Mutating a nanobody against CheD

The target is the probable chemoreceptor glutamine deamidase CheD: MTPVAAASPDYARRINIVQGEHRVEHDPEAVLCTILGSCVAACLWDPGASVGGMNHFLLPGDAHAQAGGGGAAMRYGAYAMELLINDLLRHGARRDRLKAKLFGGACLMKGLTDIGRLNADFAERFLAAEGIEIVGGSLRGERGRRIQFWPVSGRARQTLLAADQPALLRAEPDLRTLRAPPPSGAVELF

The starting nanobody, numbered sequentially along its chain, is: QVQLVESGGGLVQAGGSLRLSCAASGSTSSIFSMGWYRQAPGKQRDFLAVIFYFGFTYYADSVKGRFTISRDNAKNTAYLQMNSLKVEDTAVYYCAATLPRDIRTDYWGQGTQVTVSS

In silico complex, binder last:
């Protein structure tokens, strides 16, 4: 009887996170992965509870519009952040122990509105208002990124991507057609 | 089911200050976001400021540095401190709120008049 090769216990369990998603994990073997152009990933963890998570979001296309669109765009950014924070708290994290790393917010298209900067500015200011310490990351710049985040340890790895990388092109949203994702309707305010 | 009531509007000379209040009442004890808008005669309603439950704020460029939004979560009340008022700030000022159970639905107050005289 030939033994069936078991899945190695030392395999990293890779979980891809795309725009509009988040994931929280307790598994020390889990690695949360994403590809970022102008979007931002917030990587949050509580070292005391051995739990962490990552989201991938952007502000909708009117984020800086003065005619009222900016307020609505901030609502969706706040929603994306609170979903991640809520899920962390439900899994045993404490708000006062959360640490953060922020990645993304690149300006991939020179001569156009720098939506990457707007996304990065929002993420930084939001976490500051929440009292969540930002301890690392890499924001803005002109290059896309592949991010790996280990939610239990808080380690992160960034790989810069070539401008023509197919995975980056697929990950970058078409802002002309992007509609704000419909929320499921509920968050909790702990 | 949420009712918003603005107060603090009135007549003020240019360069002066006003503080608007927006009290929310109803069955919900928490408000996800509270914001201020204004509408001058013949113009569209303009966004001014928004504040979220844990204190994140965002301002329209036109009022940054002059207006400050704040909230008291225990009272479900938002405030708009308006300094260095200009004649161009004359408008009806509206409060808006969103609830945690459905952040897509806006609740609106009736508005309060602010008139800035030269």
């Amino acid at each position: 009887m030939t033994p069936v090769a078991a899945a190695s216990p030392d395999y990293a369990r890779r979980i891809n996170i795309v725009q509009g998603e988040h994931r929280v994990e307790h598994d020390p073997e889990a690695v949360l992965c994403t590809i970022l152009g102008s979007c931002v990933a917030a990587c949050l963890w509580d070292p005391g509870a051995s739990v962490g998570g990552m989201n991938h979001f952007l502000l909708p296309g009117d984020a800086h519009a003065q005619a009222g669109g900016g307020g609505a765009a901030m609502r969706y950014g706040a929603y994306a952040m609170e979903l991640l924070i809520n899920d962390l708290l439900r899994h045993g994290a404490r708000r006062d122990r959360l640490k953060a790393k922020l990645f993304g917010g690149a300006c991939l298209m020179k001569g156009l509105t720098d939506i990457g900067r707007l996304n990065a500015d929002f993420a930084e200011r939001f976490l500051a208002a929440e009292g969540i310490e930002i301890v690392g990351g890499s924001l803005r710049g002109e290059r896309g990124r592949r991010i790996q985040f280990w939610p239990v340890s808080g380690r992160a790895r960034q790989t810069l991507l070539a401008a023509d990388q197919p995975a980056l092109l697929r990950a970058e949203p078409d802002l002309r057609t992007l509609r704000a994702p419909p929320p499921s309707g509920a968050v909790e305010l702990f | 089911q949420v009712q918003l009531v603005e107060s603090g509007g009135g007549l003020v000379q240019a360069g002066g200050s006003l503080r608007l209040s927006c009290a929310a009442s109803g069955s919900t004890s928490s408000i996800f976001s509270m914001g201020w808008y204004r509408q001058a005669p013949g113009k569209q309603r303009d966004f001014l400021a928004v504040i979220f439950y844990f204190g994140f704020t965002y301002y329209a460029d036109s009022v940054k540095g002059r207006f400050t939004i704040s909230r008291d979560n225990a009272k479900n009340t938002a405030y708009l401190q308006m300094n260095s008022l200009k004649v161009e700030d004359t408008a009806v000022y509206y409060c808006a709120a969103t609830l945690p159970r459905d952040i897509r639905t806006d609740y609106w107050g009736q508005g309060t008049q602010v008139t800035v005289s030269s």

All structures and outcomes here come from computation, not from experiment.

Problem: Is the F32Y variant a stronger or weaker binder than the starting design?

Solution: Much weaker, by prediction. In CDR1, F32 rests against the target's R75, A78, Y79 and V187. Tyrosine keeps V187 but trades the others for E82 and L189, and the binder's I103 loses its hold on R75. The added hydroxyl probably displaces the ring. The starting design remains the current lead.

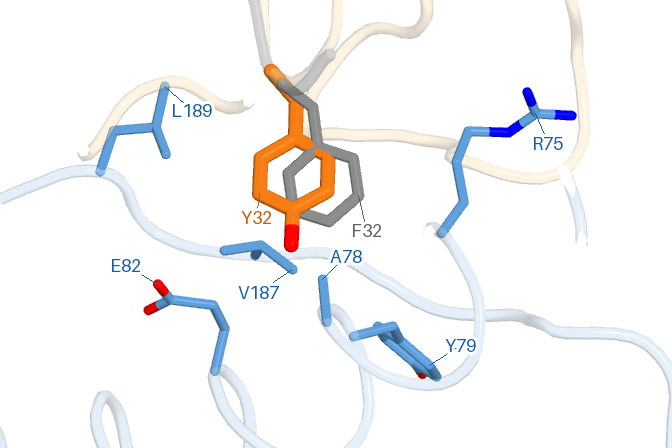
F32Y, with the old side chain gray, the new one orange and target residues, including R75, Y79 and E82, blue. In every panel, a dashed line is a polar contact in that particular model; the description keeps to bonds found in a majority of the models.

Problem: Imagine a binder that differs from the current lead only by Y53L. How would its affinity compare?

Solution: Its predicted affinity is far lower, so the mutation is dropped. Y53 in CDR2 lies against the target's L189, whereas the leucine variant cannot be placed reliably. Leucine may lack the reach of the aromatic ring.

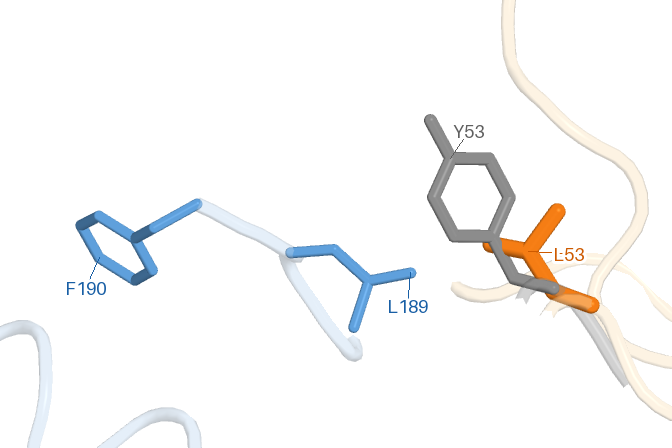
Y53L beside target residues L189 and F190.

Problem: Weaker or stronger: the binder with F54N and I103W?

Solution: Stronger, as modelled, and it becomes the current lead. In CDR2, F54 touches the target's E82, R95, E130, L189 and F190; asparagine instead sits against F126, A129 and E130, hydrogen bonding to the last. In CDR3, tryptophan keeps isoleucine's backbone hydrogen bond to target R75 and its packing with R75 and Y79, while exchanging P183 for Y76 and P181.

The nanobody also shifts, its Y37 hydrogen bonding to target R75 and its Y53 to target E130. An amide plausibly suits the acidic patch, and an indole the arginine and tyrosines, but neither mutation can be credited alone.

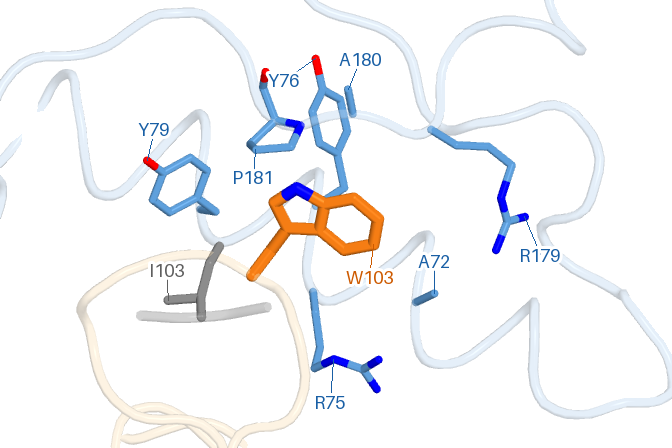
I103W among target residues R75, Y76, Y79 and P181.

Problem: Can the F52L variant out-bind the current lead?

Solution: Yes, it is predicted to, and F52L is carried forward. In CDR2, F52 contacts the target's M74, R75 and A78, while leucine meets F126. The binder's F32 and S33 now settle against target R75, and its V50 against G71, although its Y37 loses the hydrogen bond to R75. The smaller hydrophobic side chain may let its neighbours approach the helix.

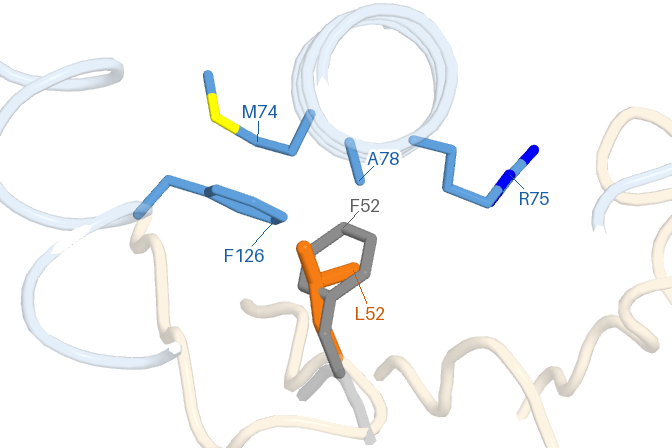
F52L with target residues M74, R75, A78 and F126.

Problem: Could you tell me whether N54G improves this binder's affinity?

Solution: No, predicted affinity drops sharply, and N54 stays. The asparagine touches target A129 and hydrogen bonds to E130; with glycine, no dependable binding mode emerges. Losing the amide and loosening CDR2 could both contribute.

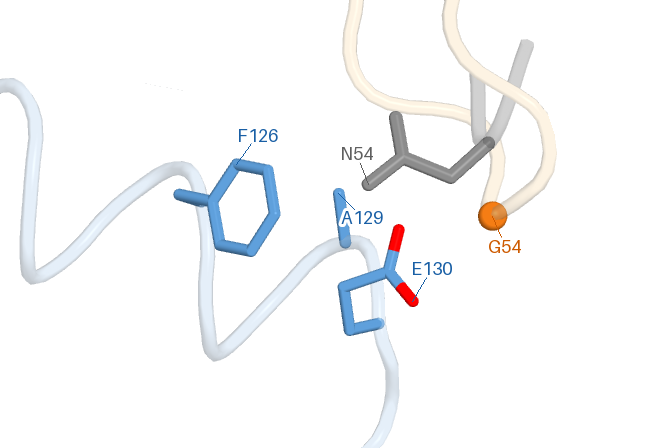
N54G near target residues F126, A129 and E130.

Problem: Is the F32P variant a stronger or weaker binder than the current lead?

Solution: Weaker, by prediction, so F32 is kept. Its ring now spans the target's R75, A78, V187 and L189, whereas proline only grazes E82. The binder shifts: its Y37 regains R75 and its L52 reaches A78, but its V50 leaves G71 and its Y53 leaves E82. Proline seems too small to replace the ring.

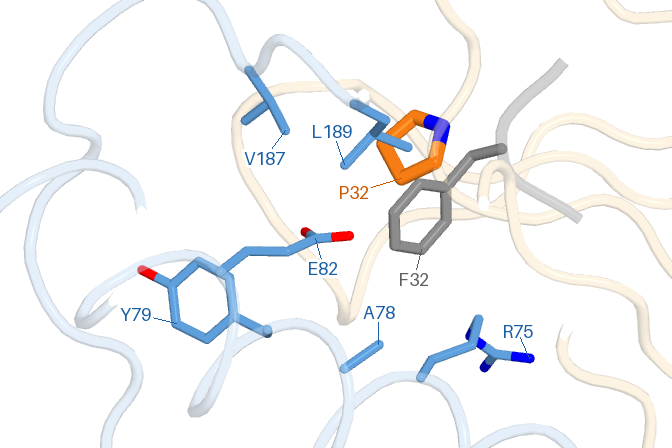
F32P with target residues R75, A78, E82, V187 and L189.

Problem: Suppose the next step changes only R104D. How would affinity compare with the current lead's?

Solution: It is computed to be far lower, and the lead stands. R104 in CDR3 hydrogen bonds to the target backbone at P181, P182 and P183, while the aspartate variant has no trustworthy placement. A short carboxylate cannot donate hydrogen bonds to carbonyls, which likely matters along this proline-rich loop.

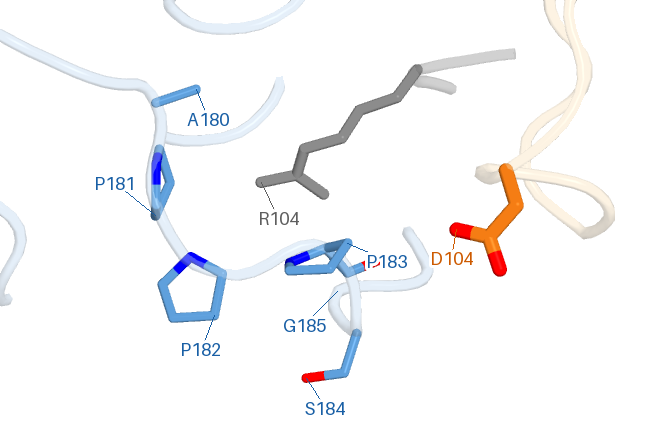
R104D laid onto the earlier design's pose, beside target residues A180 to G185.

Problem: Weaker or stronger: the binder with Y53T and Y58F?

Solution: Far weaker, as modelled, and neither mutation is kept. In the lead, Y53 hydrogen bonds to target E82 and E130 and leans on L189; threonine makes no lasting contact. Also in CDR2, F58 retains tyrosine's contact with target M74 and adds G70.

Elsewhere, the binder's T98 gains a hydrogen bond to target R75, but its P100 loses the backbone bond to V187. The contacts point toward Y53T as the costlier mutation, though this step does not separate them.

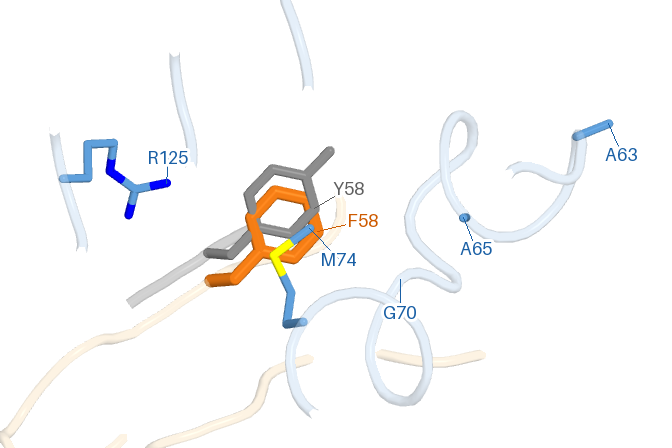
Y58F near target residues G70, M74 and R125.

Problem: Can a variant with Y53W and R104L out-bind the current lead?

Solution: No, it is predicted to fall far short and is set aside. No reliable complex shows its new contacts. Tryptophan lacks the hydroxyl that Y53 offers the target's glutamates, and leucine's side chain cannot hydrogen bond to the proline-rich loop. Either loss might be enough.

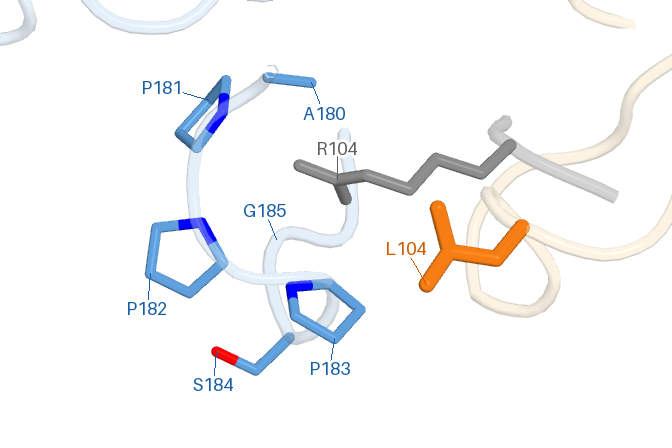
R104L laid onto the earlier design's pose, beside target residues P181, P182 and P183.

Problem: Would you say that T98I improves affinity for the target?

Solution: No, computed affinity falls steeply, so threonine stays. T98 in CDR3 sits against target R75, and the isoleucine variant finds no convincing fit. A larger, nonpolar side chain may crowd the arginine.

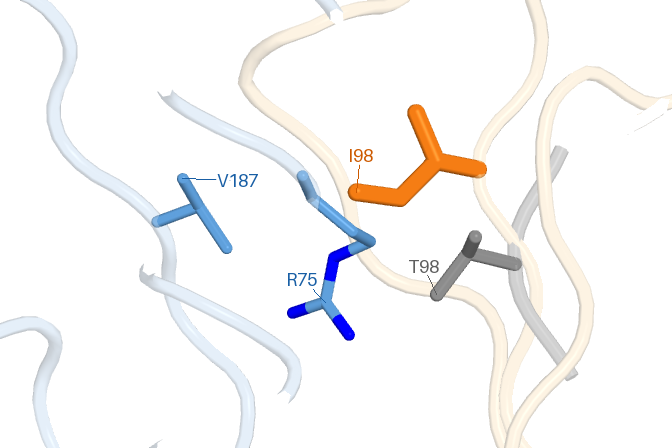
T98I with target residues R75 and V187.

Problem: Is the variant with S33D and P100A stronger or weaker than the current lead?

Solution: It is expected to bind much more weakly, and both mutations are discarded. S33 in CDR1 touches target R75, while P100 in CDR3 pairs backbone to backbone with V187 and rests on L189. The variant's own contacts are uncertain. Aspartate may fit poorly despite its complementary charge, or alanine may relax a loop shape that proline holds.

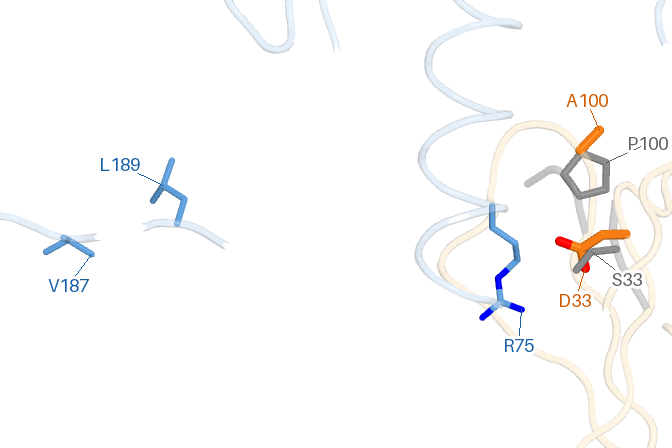
S33D and P100A with target residues R75, V187 and L189.

Problem: Imagine the current lead with only T98D added. How would its affinity compare?

Solution: Predicted affinity is far lower, and the lead is unchanged. Aspartate might seem a natural partner for target R75, which T98 touches, yet no credible complex results. Since isoleucine also fares badly, the site may need threonine's compact, neutral, polar side chain.

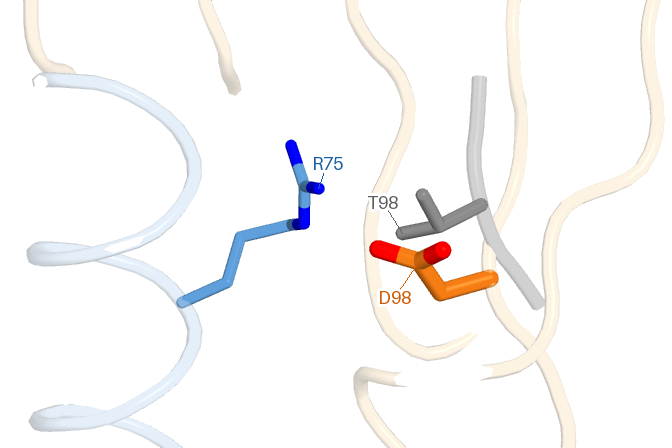
T98D beside target residue R75.

Problem: Weaker or stronger: the binder with L52Q?

Solution: Much weaker, by prediction, so leucine remains. L52 nestles against target F126, while the glutamine variant's position is unresolved. Burying an amide in this hydrophobic patch is probably costly, so being less bulky than phenylalanine does not appear sufficient.

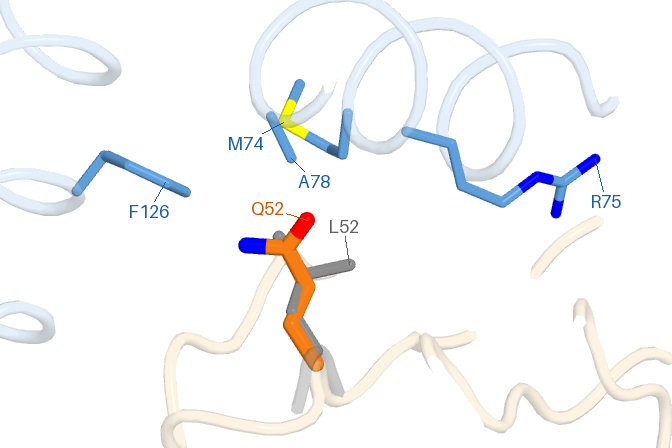
L52Q laid onto the earlier design's pose, among target residues M74, R75, A78 and F126.

Problem: Can the variant with P100I and D106N out-bind the current lead?

Solution: No, its modelled binding falls well short, and neither CDR3 mutation is kept. In the lead, P100 bonds to the backbone of target V187 and D106 forms a salt bridge with R75. The variant cannot be positioned with confidence. Losing proline's rigidity, aspartate's charge or both could be responsible.

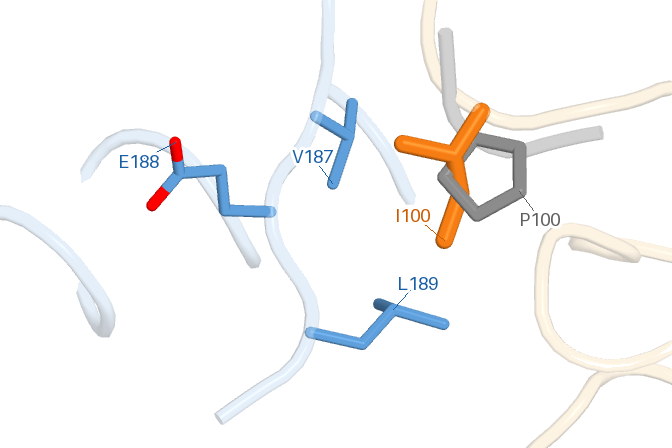
P100I laid onto the earlier design's pose, beside target residues V187, E188 and L189.

Problem: Can you tell whether S30N improves this binder's affinity?

Solution: No, predicted affinity is about steady, and the lead keeps serine. S30 in CDR1 only brushes target L189, and asparagine makes no persistent contact, although the binder shifts. This position appears peripheral.

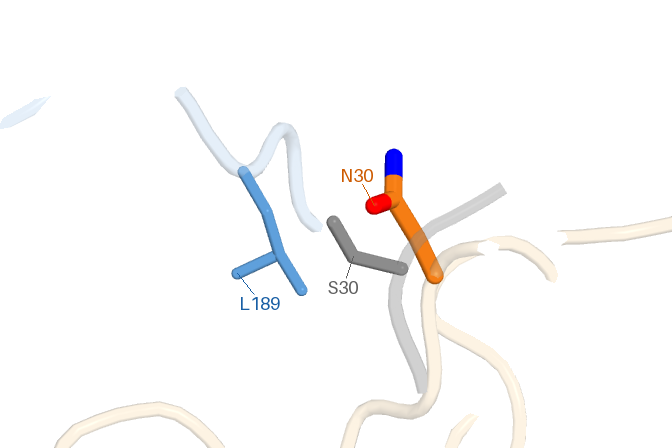
S30N near target residue L189.

The best design overall carries F52L, F54N and I103W, and is predicted to bind far better than the start, with a confidently modelled interface: QVQLVESGGGLVQAGGSLRLSCAASGSTSSIFSMGWYRQAPGKQRDFLAVILYNGFTYYADSVKGRFTISRDNAKNTAYLQMNSLKVEDTAVYYCAATLPRDWRTDYWGQGTQVTVSS

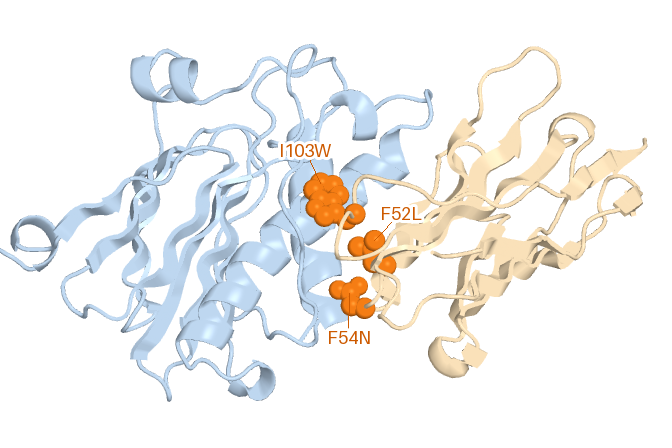
The final complex, with the target pale blue, the binder pale orange and the side chains that differ from the start as orange spheres.

The predictions favor a binder that surrounds the target's R75, using phenylalanine at 32, small neutral residues at 33 and 98, tryptophan at 103 and aspartate at 106. Facing target E82 and E130, they favor hydrogen bonding side chains: tyrosine at 53 and asparagine at 54. The hydrophobic patch around target M74 and F126 takes leucine at 52, alongside the binder's aromatic F56 and Y58. The target's loop from P181 to L189 is met by proline at 100 and arginine at 104. Support for binder positions 33, 58, 100, 103 and 106 is less direct, since they change only in paired mutations, and 56 is never varied.

The predictions disfavor tyrosine or proline at binder position 32, a polar amide at 52, replacing the tyrosine at 53, removing the side chain at 54, a larger or acidic residue at 98, and reversing the charge at 104.